# Mutating a nanobody against a MIP18 family-like protein

The target is a MIP18 family-like domain-containing protein from Bacteria candidate phyla.

Target sequence: MRTEEEVIEILQMIIDPEVAMDIWTLGLVRKINIIDEKNICFVITYTSQMCPAGPAIQEAIRNEMLNIGFEHATIEVTFDPPWTMPEALKTMMGL

Starting nanobody, numbered sequentially: QVQLQESGGGLVQTGGSLRLSCKASGRDLSNYIVAWSRQAPGKQREFVASIALRVGTTYYSGSVKGRFTVSRDNAKETVYLQMNDLKPEDSAVYYCAALDVSGRDIKDDEDVYWGRGTQVTVSS

The two are predicted to dock like this:
């Protein structure tokens, strides 16, 4: 059975093209629920409600989960609370 | 307790190259992202490039993309910034910083470790 740590490493390879940073470091992944060997669920958000990269991000997550042996990857999107850039990341980027 | 030490700065002519090093000590950085930032006199510090040390993913600001390359040597606990085709606008103090990204929530700036900086000066 895959561990949460293995899933996080994969999420760090998926880039939000609007910010040029991975979706894990940006804080876009709010929940990871590894249900069993075949099923995983995510709760994610985007940097904005009208994120044009949203469908591509979801497809990348699903494809990577299939590549590591899951049969189903369910993704919920929420904007409550709205996304804000993590303060540590703001500090590193000079914002 | 992470300690970062930059080196490799100096004076170089326009179009020249430099390679900066950021050596880390104090703990295993495999779960960290390391970033390079720069600050010119009278300007705000700006992001240059970063690398996630576990997976090797890199990011670049638009102003340096295609000219700068960030890389890592985890055995030496060192991150490099290769700077090619340097321009006078690249003159600044360059800093490296490290952020632990292993947790679910990235915390306040207290989780960011900074080096002391190294000066890069590009002459016309």
């Amino acid at each position: 059975m895959r561990t949460e740590e293995e899933v996080i490493e994969i999420l760090q390879m998926i880039i939000d093209p609007e910010v040029a940073m991975d979706i894990w470091t940006l804080g876009l992944v709010r929940k990871i629920n590894i249900i069993d060997e075949k099923n995983i669920c995510f709760v994610i958000t985007y940097t904005s409600q009208m994120c044009p990269a949203g469908p591509a991000i979801q497809e990348a997550i699903r494809n990577e989960m299939l590549n590591i042996g899951f049969e189903h990857a369910t993704i919920e999107v929420t904007f409550d609370p709205p996304w804000t850039m993590p303060e540590a990341l703001k500090t590193m980027m000079g914002l | 307790q992470v300690q970062l030490q930059e080196s490799g700065g100096g004076l170089v002519q326009t179009g020249g190259s430099l390679r900066l090093s950021c050596k880390a000590s104090g703990r295993d950085l495999s779960n960290y992202i390391v970033a390079w930032s720069r600050q010119a006199p009278g300007k705000q510090r700006e992001f240059v490039a970063s690398i996630a040390l576990r997976v090797g993913t890199t990011y670049y600001s638009g102003s340096v993309k295609g000219r700068f390359t960030v890389s890592r040597d985890n055995a030496k606990e060192t991150v490099y910034l290769q700077m090619n085709d340097l321009k006078p606008e690249d003159s600044a103090v360059y800093y490296c910083a490290a952020l632990d990204v292993s947790g679910r929530d990235i915390k306040d700036d207290e989780d960011v470790y900074w080096g002391r900086g190294t000066q890069v000066t590009v002459s016309s």

Every structure and binding outcome here comes from prediction, not from measurement.

## Variant 1

Changing V to L at position 101 and D to R at position 109, both in CDR3, left predicted affinity about level. L101 kept valine's backbone hydrogen bond to target W24. D109 had only grazed target A88 and T91, whereas R109 packed against W24 and hydrogen-bonded to its backbone. Meanwhile, binder K107 lost its backbone bond to target A88, so gains and losses may have cancelled. The starting design remained the parent.

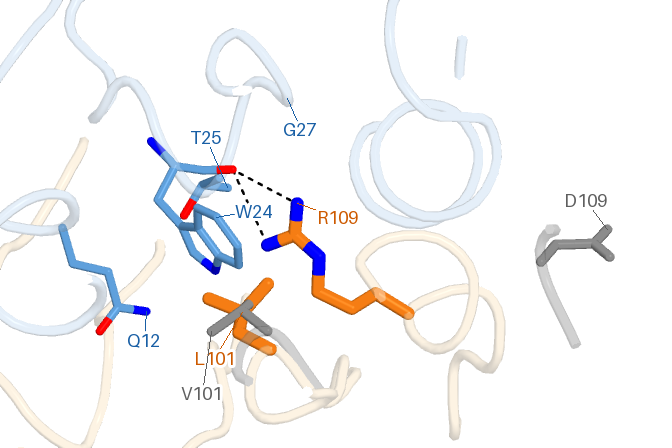
D109R and V101L near target Q12, W24 and T25, with the old binder laid onto the new pose (old side chains gray, new ones orange, target residues blue). Each close-up shows one of several predicted models, with close polar atoms joined by dashes; a bond that most other predictions lack is treated as absent in the text.

## Variant 2

R to G at position 54, in CDR2, was predicted to impair binding. The arginine had packed against E9 on a target helix and formed a salt bridge with it. The variant had no reliable pose, but glycine can supply neither the reach nor the charge, which is the likely explanation. It was dropped.

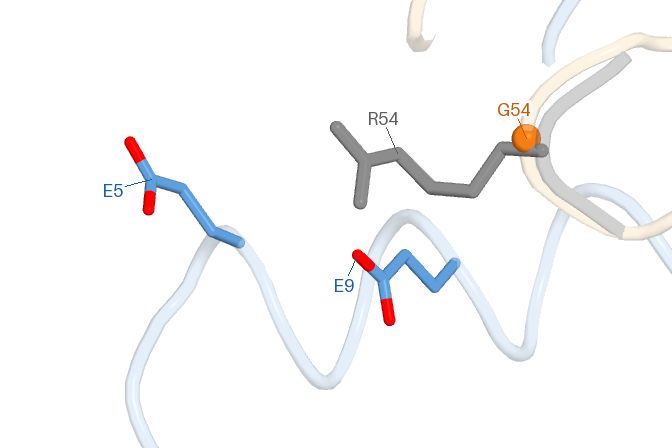
R54G with target E5 and E9.

## Variant 3

With R to K at position 54, predicted binding was essentially unchanged. Lysine preserved both the packing and the salt bridge with target E9, suggesting that a long, positive side chain is what counts here. Added contacts elsewhere, including binder T57 against target I15, brought no clear advantage, and the parent kept its arginine.

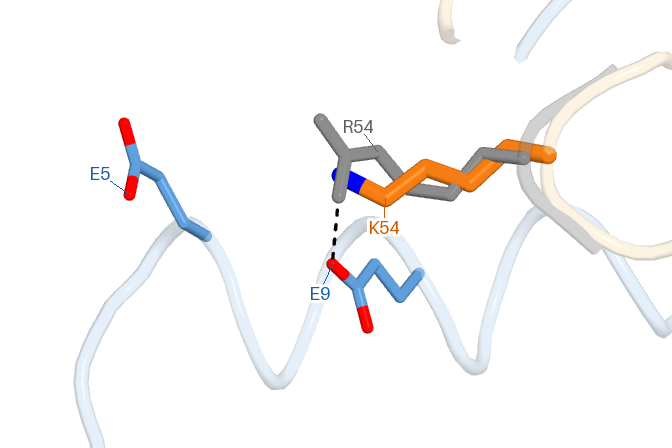
R54K with target E5 and E9.

## Variant 4

Two CDR3 mutations, L to P at position 99 and R to I at position 104, were together predicted to destabilize the complex. In the parent, L99 rested on target A88 and M92, while R104 lay against target W24 and made a salt bridge with E4. No dependable pose emerged. Proline may have distorted the loop, and isoleucine cannot form a salt bridge, but the effects could not be separated. Neither was kept.

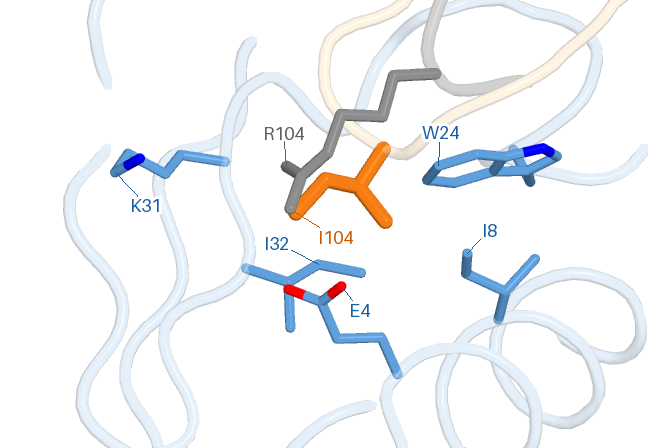
R104I with target E4, I8, W24 and K31.

## Variant 5

Y to F at position 59 in CDR2, with L to A at position 99, made little difference to predicted affinity. F59 still packed on target I15, A20, M21 and D22 but, lacking the hydroxyl, lost the hydrogen bonds to D22. A99 hardly reached target A88 and M92. A new bond from binder T57 to the backbone of target Q12 may have compensated, or the lost contacts were dispensable. The parent stood.

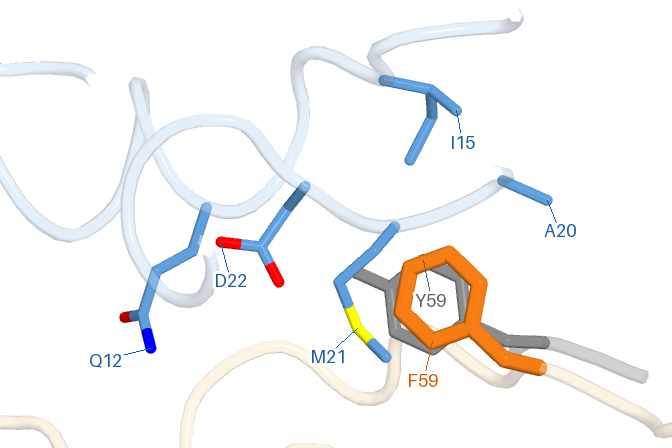
Y59F with target I15, A20, M21 and D22.

## Variant 6

Combining S to T at position 50 in CDR2 with D to L at position 109 gave a comparable predicted binder. Both sites stayed peripheral, with T50 just brushing target M21 and L109 brushing A88. Binder A35 and A97 gained packing on target M92 and binder R45 bonded to the backbone of target T91, but binder K107 lost its bond to A88. Neither mutation was carried forward.

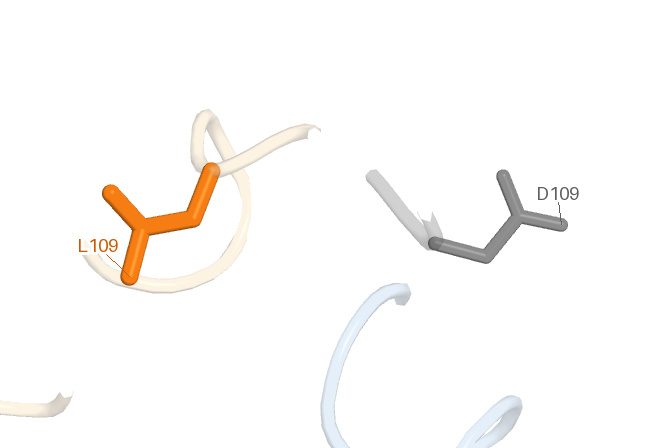
D109L, with the old binder laid onto the new pose and no target residue close enough to be drawn.

## Variant 7

A to R at position 35 in CDR1, plus L to F at position 99, was predicted to bind more weakly. Both original residues faced target M92, A35 from the edge of contact and L99 directly. The variant could not be placed with confidence. Enlarging both may have crowded the methionine, and arginine would bring charge to a nonpolar patch. The pair was discarded.

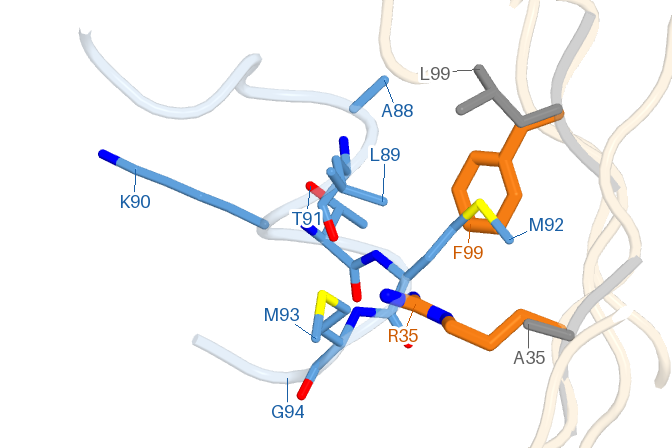
L99F and A35R near target A88, L89, M92 and M93, with the variant laid onto the earlier design's pose.

## Variant 8

I to F at position 33, in CDR1, was predicted to improve binding. Isoleucine had scarcely reached target M92, whereas the phenyl ring packed against T25, L89 and M92, and binder A97 also settled against M92. The larger hydrophobic side chain probably filled spare room between these helical target residues. This variant became the parent.

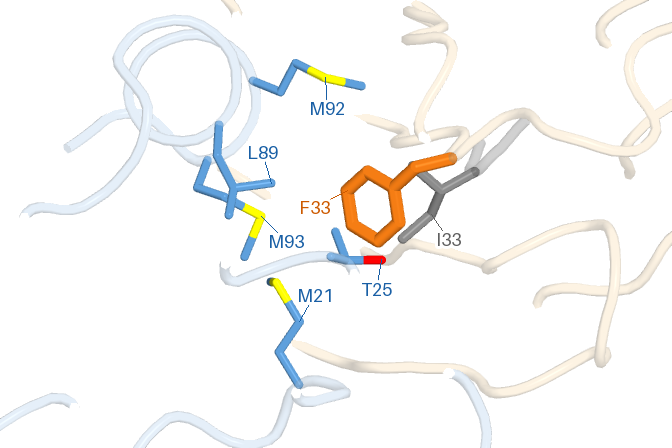
I33F with target M21, T25, L89 and M92.

## Variant 9

Predicted affinity fell sharply with S to R at position 102 and G to V at position 103. These small CDR3 residues had lain lightly against target W24, with S102 also near I8. No trustworthy pose was obtained, so the cause is uncertain, although the added bulk may have disturbed the loop beside W24. Both mutations were left behind.

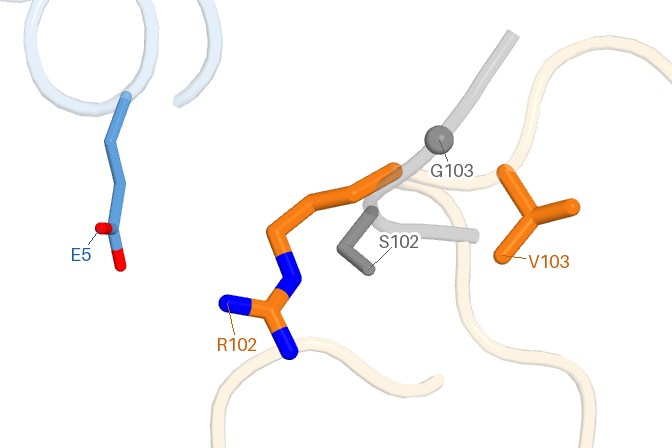
S102R and G103V with target E5.

## Variant 10

T to R at position 57 in CDR2, together with G to T at position 103, was predicted to stabilize the complex. T57 had only skimmed target Q12 and I15, while the longer arginine packed on I15. T103, like glycine, made little contact with target W24, but neighboring binder R104 gained packing on R30 in a target strand. Either mutation could have contributed, and both passed into the new parent.

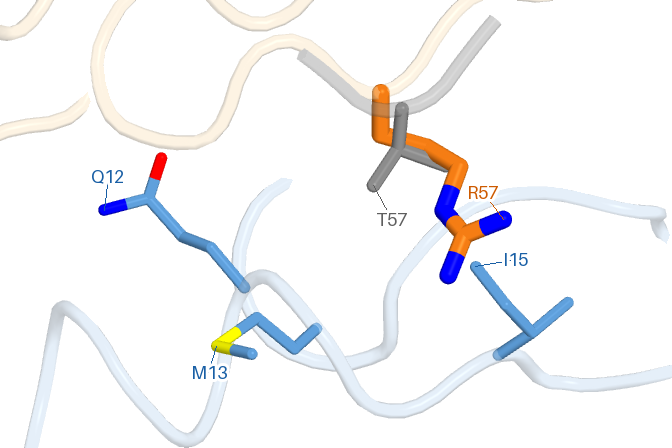
T57R with target Q12, M13 and I15.

## Variant 11

R to T at position 54 and T to I at position 103 produced a much poorer predicted binder. In this parent, R54 formed salt bridges with target E5 and E9, which T54 traded for a hydrogen bond to Q12. I103 remained marginal to target W24. Binder F33 also lost contact with target L89, and binder R104 lost a backbone bond to target R30. Missing positive charge at 54 would fit the glycine and lysine results, though I103 may share the blame. The parent was retained.

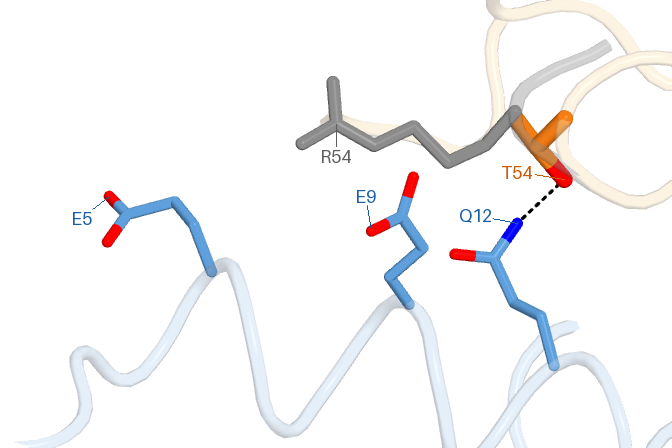
R54T with target E5, E9 and Q12.

## Variant 12

F to R at position 33 was predicted to impair binding severely. Phenylalanine had nestled against target T25, L89 and M92, and its replacement yielded no reliable pose. Burying a charge among largely nonpolar groups is costly, so this site appears to need hydrophobicity as well as size. F33 stayed.

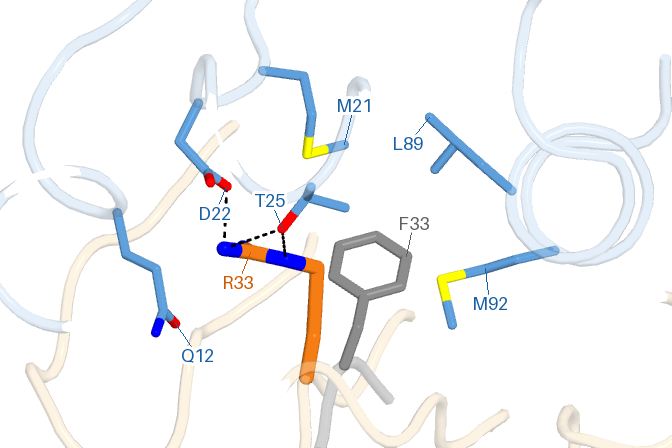
F33R with target M21, T25, L89 and M92.

## Variant 13

After K to S at position 107, in CDR3, predicted affinity fell. K107 had made backbone-to-backbone hydrogen bonds with target E87 and A88, whereas S107 barely met A88. Binder I106 gained packing on target P86, evidently too little to compensate. Serine has the same backbone groups, so the long side chain may have helped position them. The mutation was not kept.

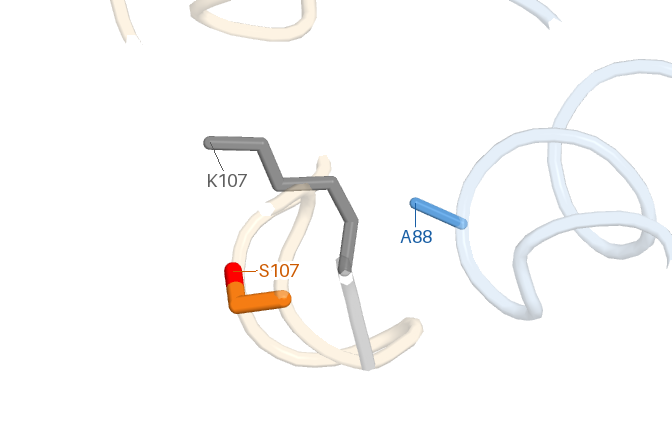
K107S with target A88.

## Variant 14

The variant with V to I at position 101 was predicted to bind more tightly. The backbone hydrogen bond to target W24 persisted, and the only added contact was elsewhere, between binder R57 and target M13. The local contacts do not explain the gain. Isoleucine keeps valine's beta branch, unlike the leucine tried earlier, but that came with another mutation in a different parent. I101 joined the parent.

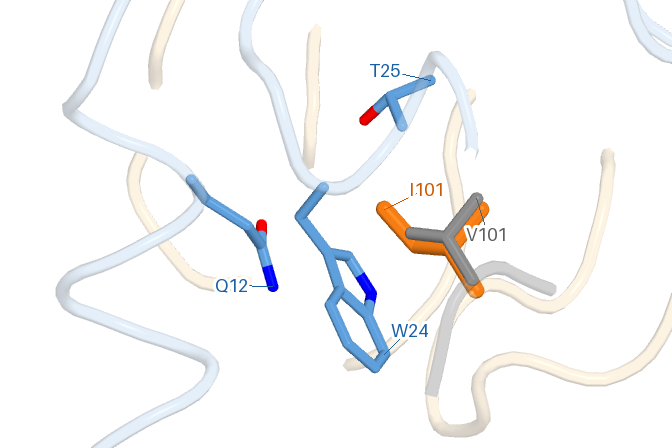
V101I with target Q12, W24 and T25.

## Variant 15

R to S at position 57 and R to K at position 104 made a poorer predicted binder. R57 had packed on target M13 and I15 and bonded to the M13 backbone, while S57 merely grazed Q12. K104 still lay against target W24 but lost the packing and backbone bond with R30. Both sites gave up contacts, so neither could be singled out, and both arginines were retained.

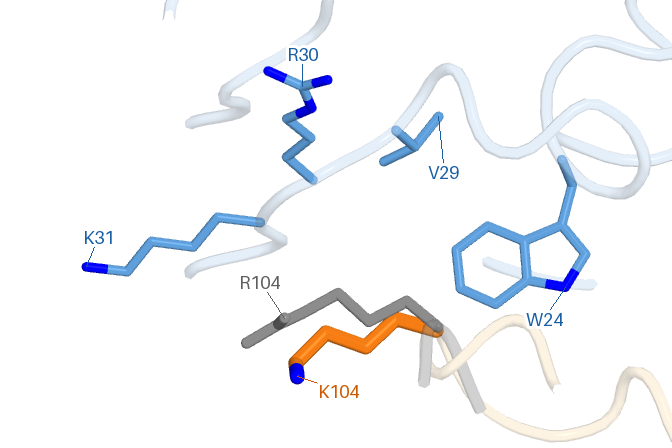
R104K with target W24, V29, R30 and K31.

## Variant 16

T to A at position 103 was predicted to destabilize the complex. Both residues had only faint contact with target W24, yet binder R57 lost its bond to the backbone of target M13. Threonine may act indirectly through loop shape, although the contacts do not establish how. T103 remained in the parent.

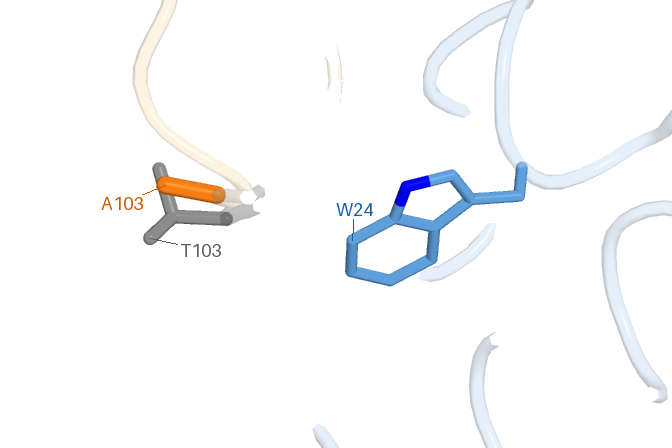
T103A with target W24.

## Variant 17

Predicted affinity held roughly steady with K to R at position 107. Arginine kept the backbone bonds to target E87 and A88, packed on P86 and added a hydrogen bond to the T25 backbone. Binder D109 also came against target E87, and those like charges may have offset the gains. The parent was unchanged.

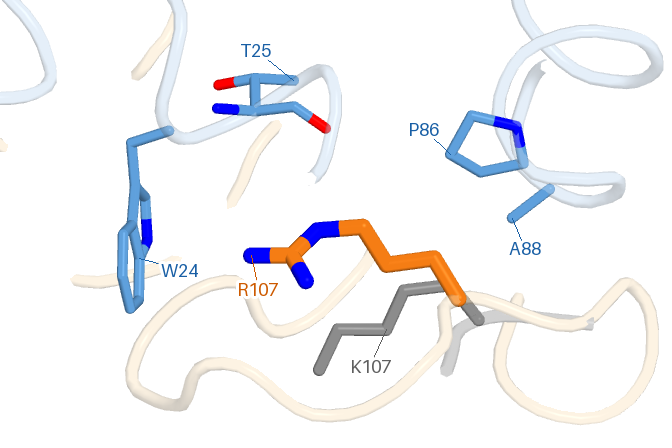
K107R with target W24, T25, P86 and A88.

## Variant 18

With A to V at position 52 in CDR2 and K to R at position 107, predicted affinity rose. Valine packed on target Q12, which alanine had hardly reached. R107 repeated its previous contacts and also bonded to the backbone of target W24, while binder R57 lost its packing on M13. Since the arginine alone had been neutral, V52 apparently made the difference, perhaps in cooperation with it. Both were carried forward.

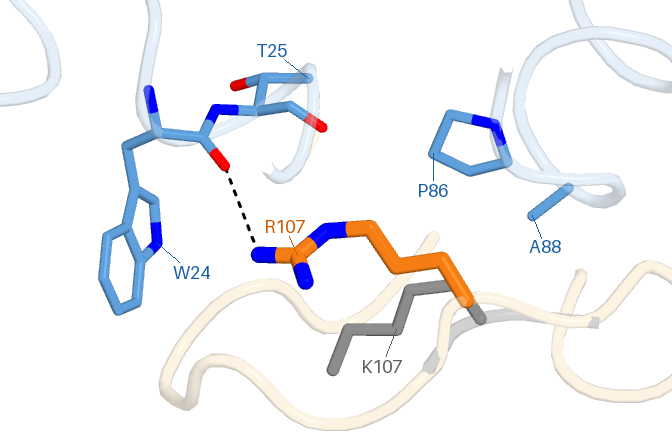
K107R with target W24, T25, P86 and A88.

## What the predictions favor

Variant 18 was the best design, a far better predicted binder than the start, with a confidently modelled interface. It carried F33, V52, R57, I101, T103 and R107.

Final sequence: QVQLQESGGGLVQTGGSLRLSCKASGRDLSNYFVAWSRQAPGKQREFVASIVLRVGRTYYSGSVKGRFTVSRDNAKETVYLQMNDLKPEDSAVYYCAALDISTRDIRDDEDVYWGRGTQVTVSS

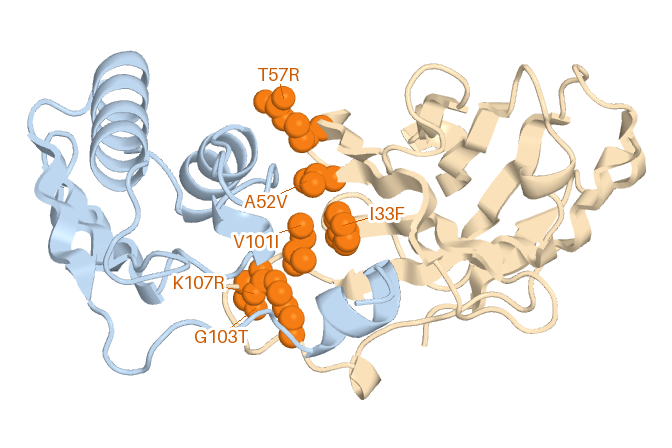
The whole final complex, with the target pale blue, the binder pale orange and side chains that differ from the start as orange spheres.

The predictions favor nonpolar cover for the target helix around A88 to M93. Binder F33 spanned target M21, T25, L89 and M92, while binder A35, F47, A97, L99, V112 and W114 completed the patch.

In CDR2, they favor a long, positive residue at 54 facing target E5 and E9, valine at 52 against Q12, and probably arginine at 57 reaching M13 and I15. An aromatic ring at 59 covered target A20 and M21, with no clear need for its hydroxyl.

In CDR3, they favor isoleucine at 101 and threonine at 103 beside target W24, probably arginine at 104 against W24 and R30, and lysine or arginine at 107, where the backbone bonded to target E87 and A88.

The predictions argue against charge at binder position 33, losing the charge at 54, and shrinking 103 or 107. Proline at 99 and added bulk at 35 and 99 or at 102 and 103 are also suspect, though these were tested only in paired mutations.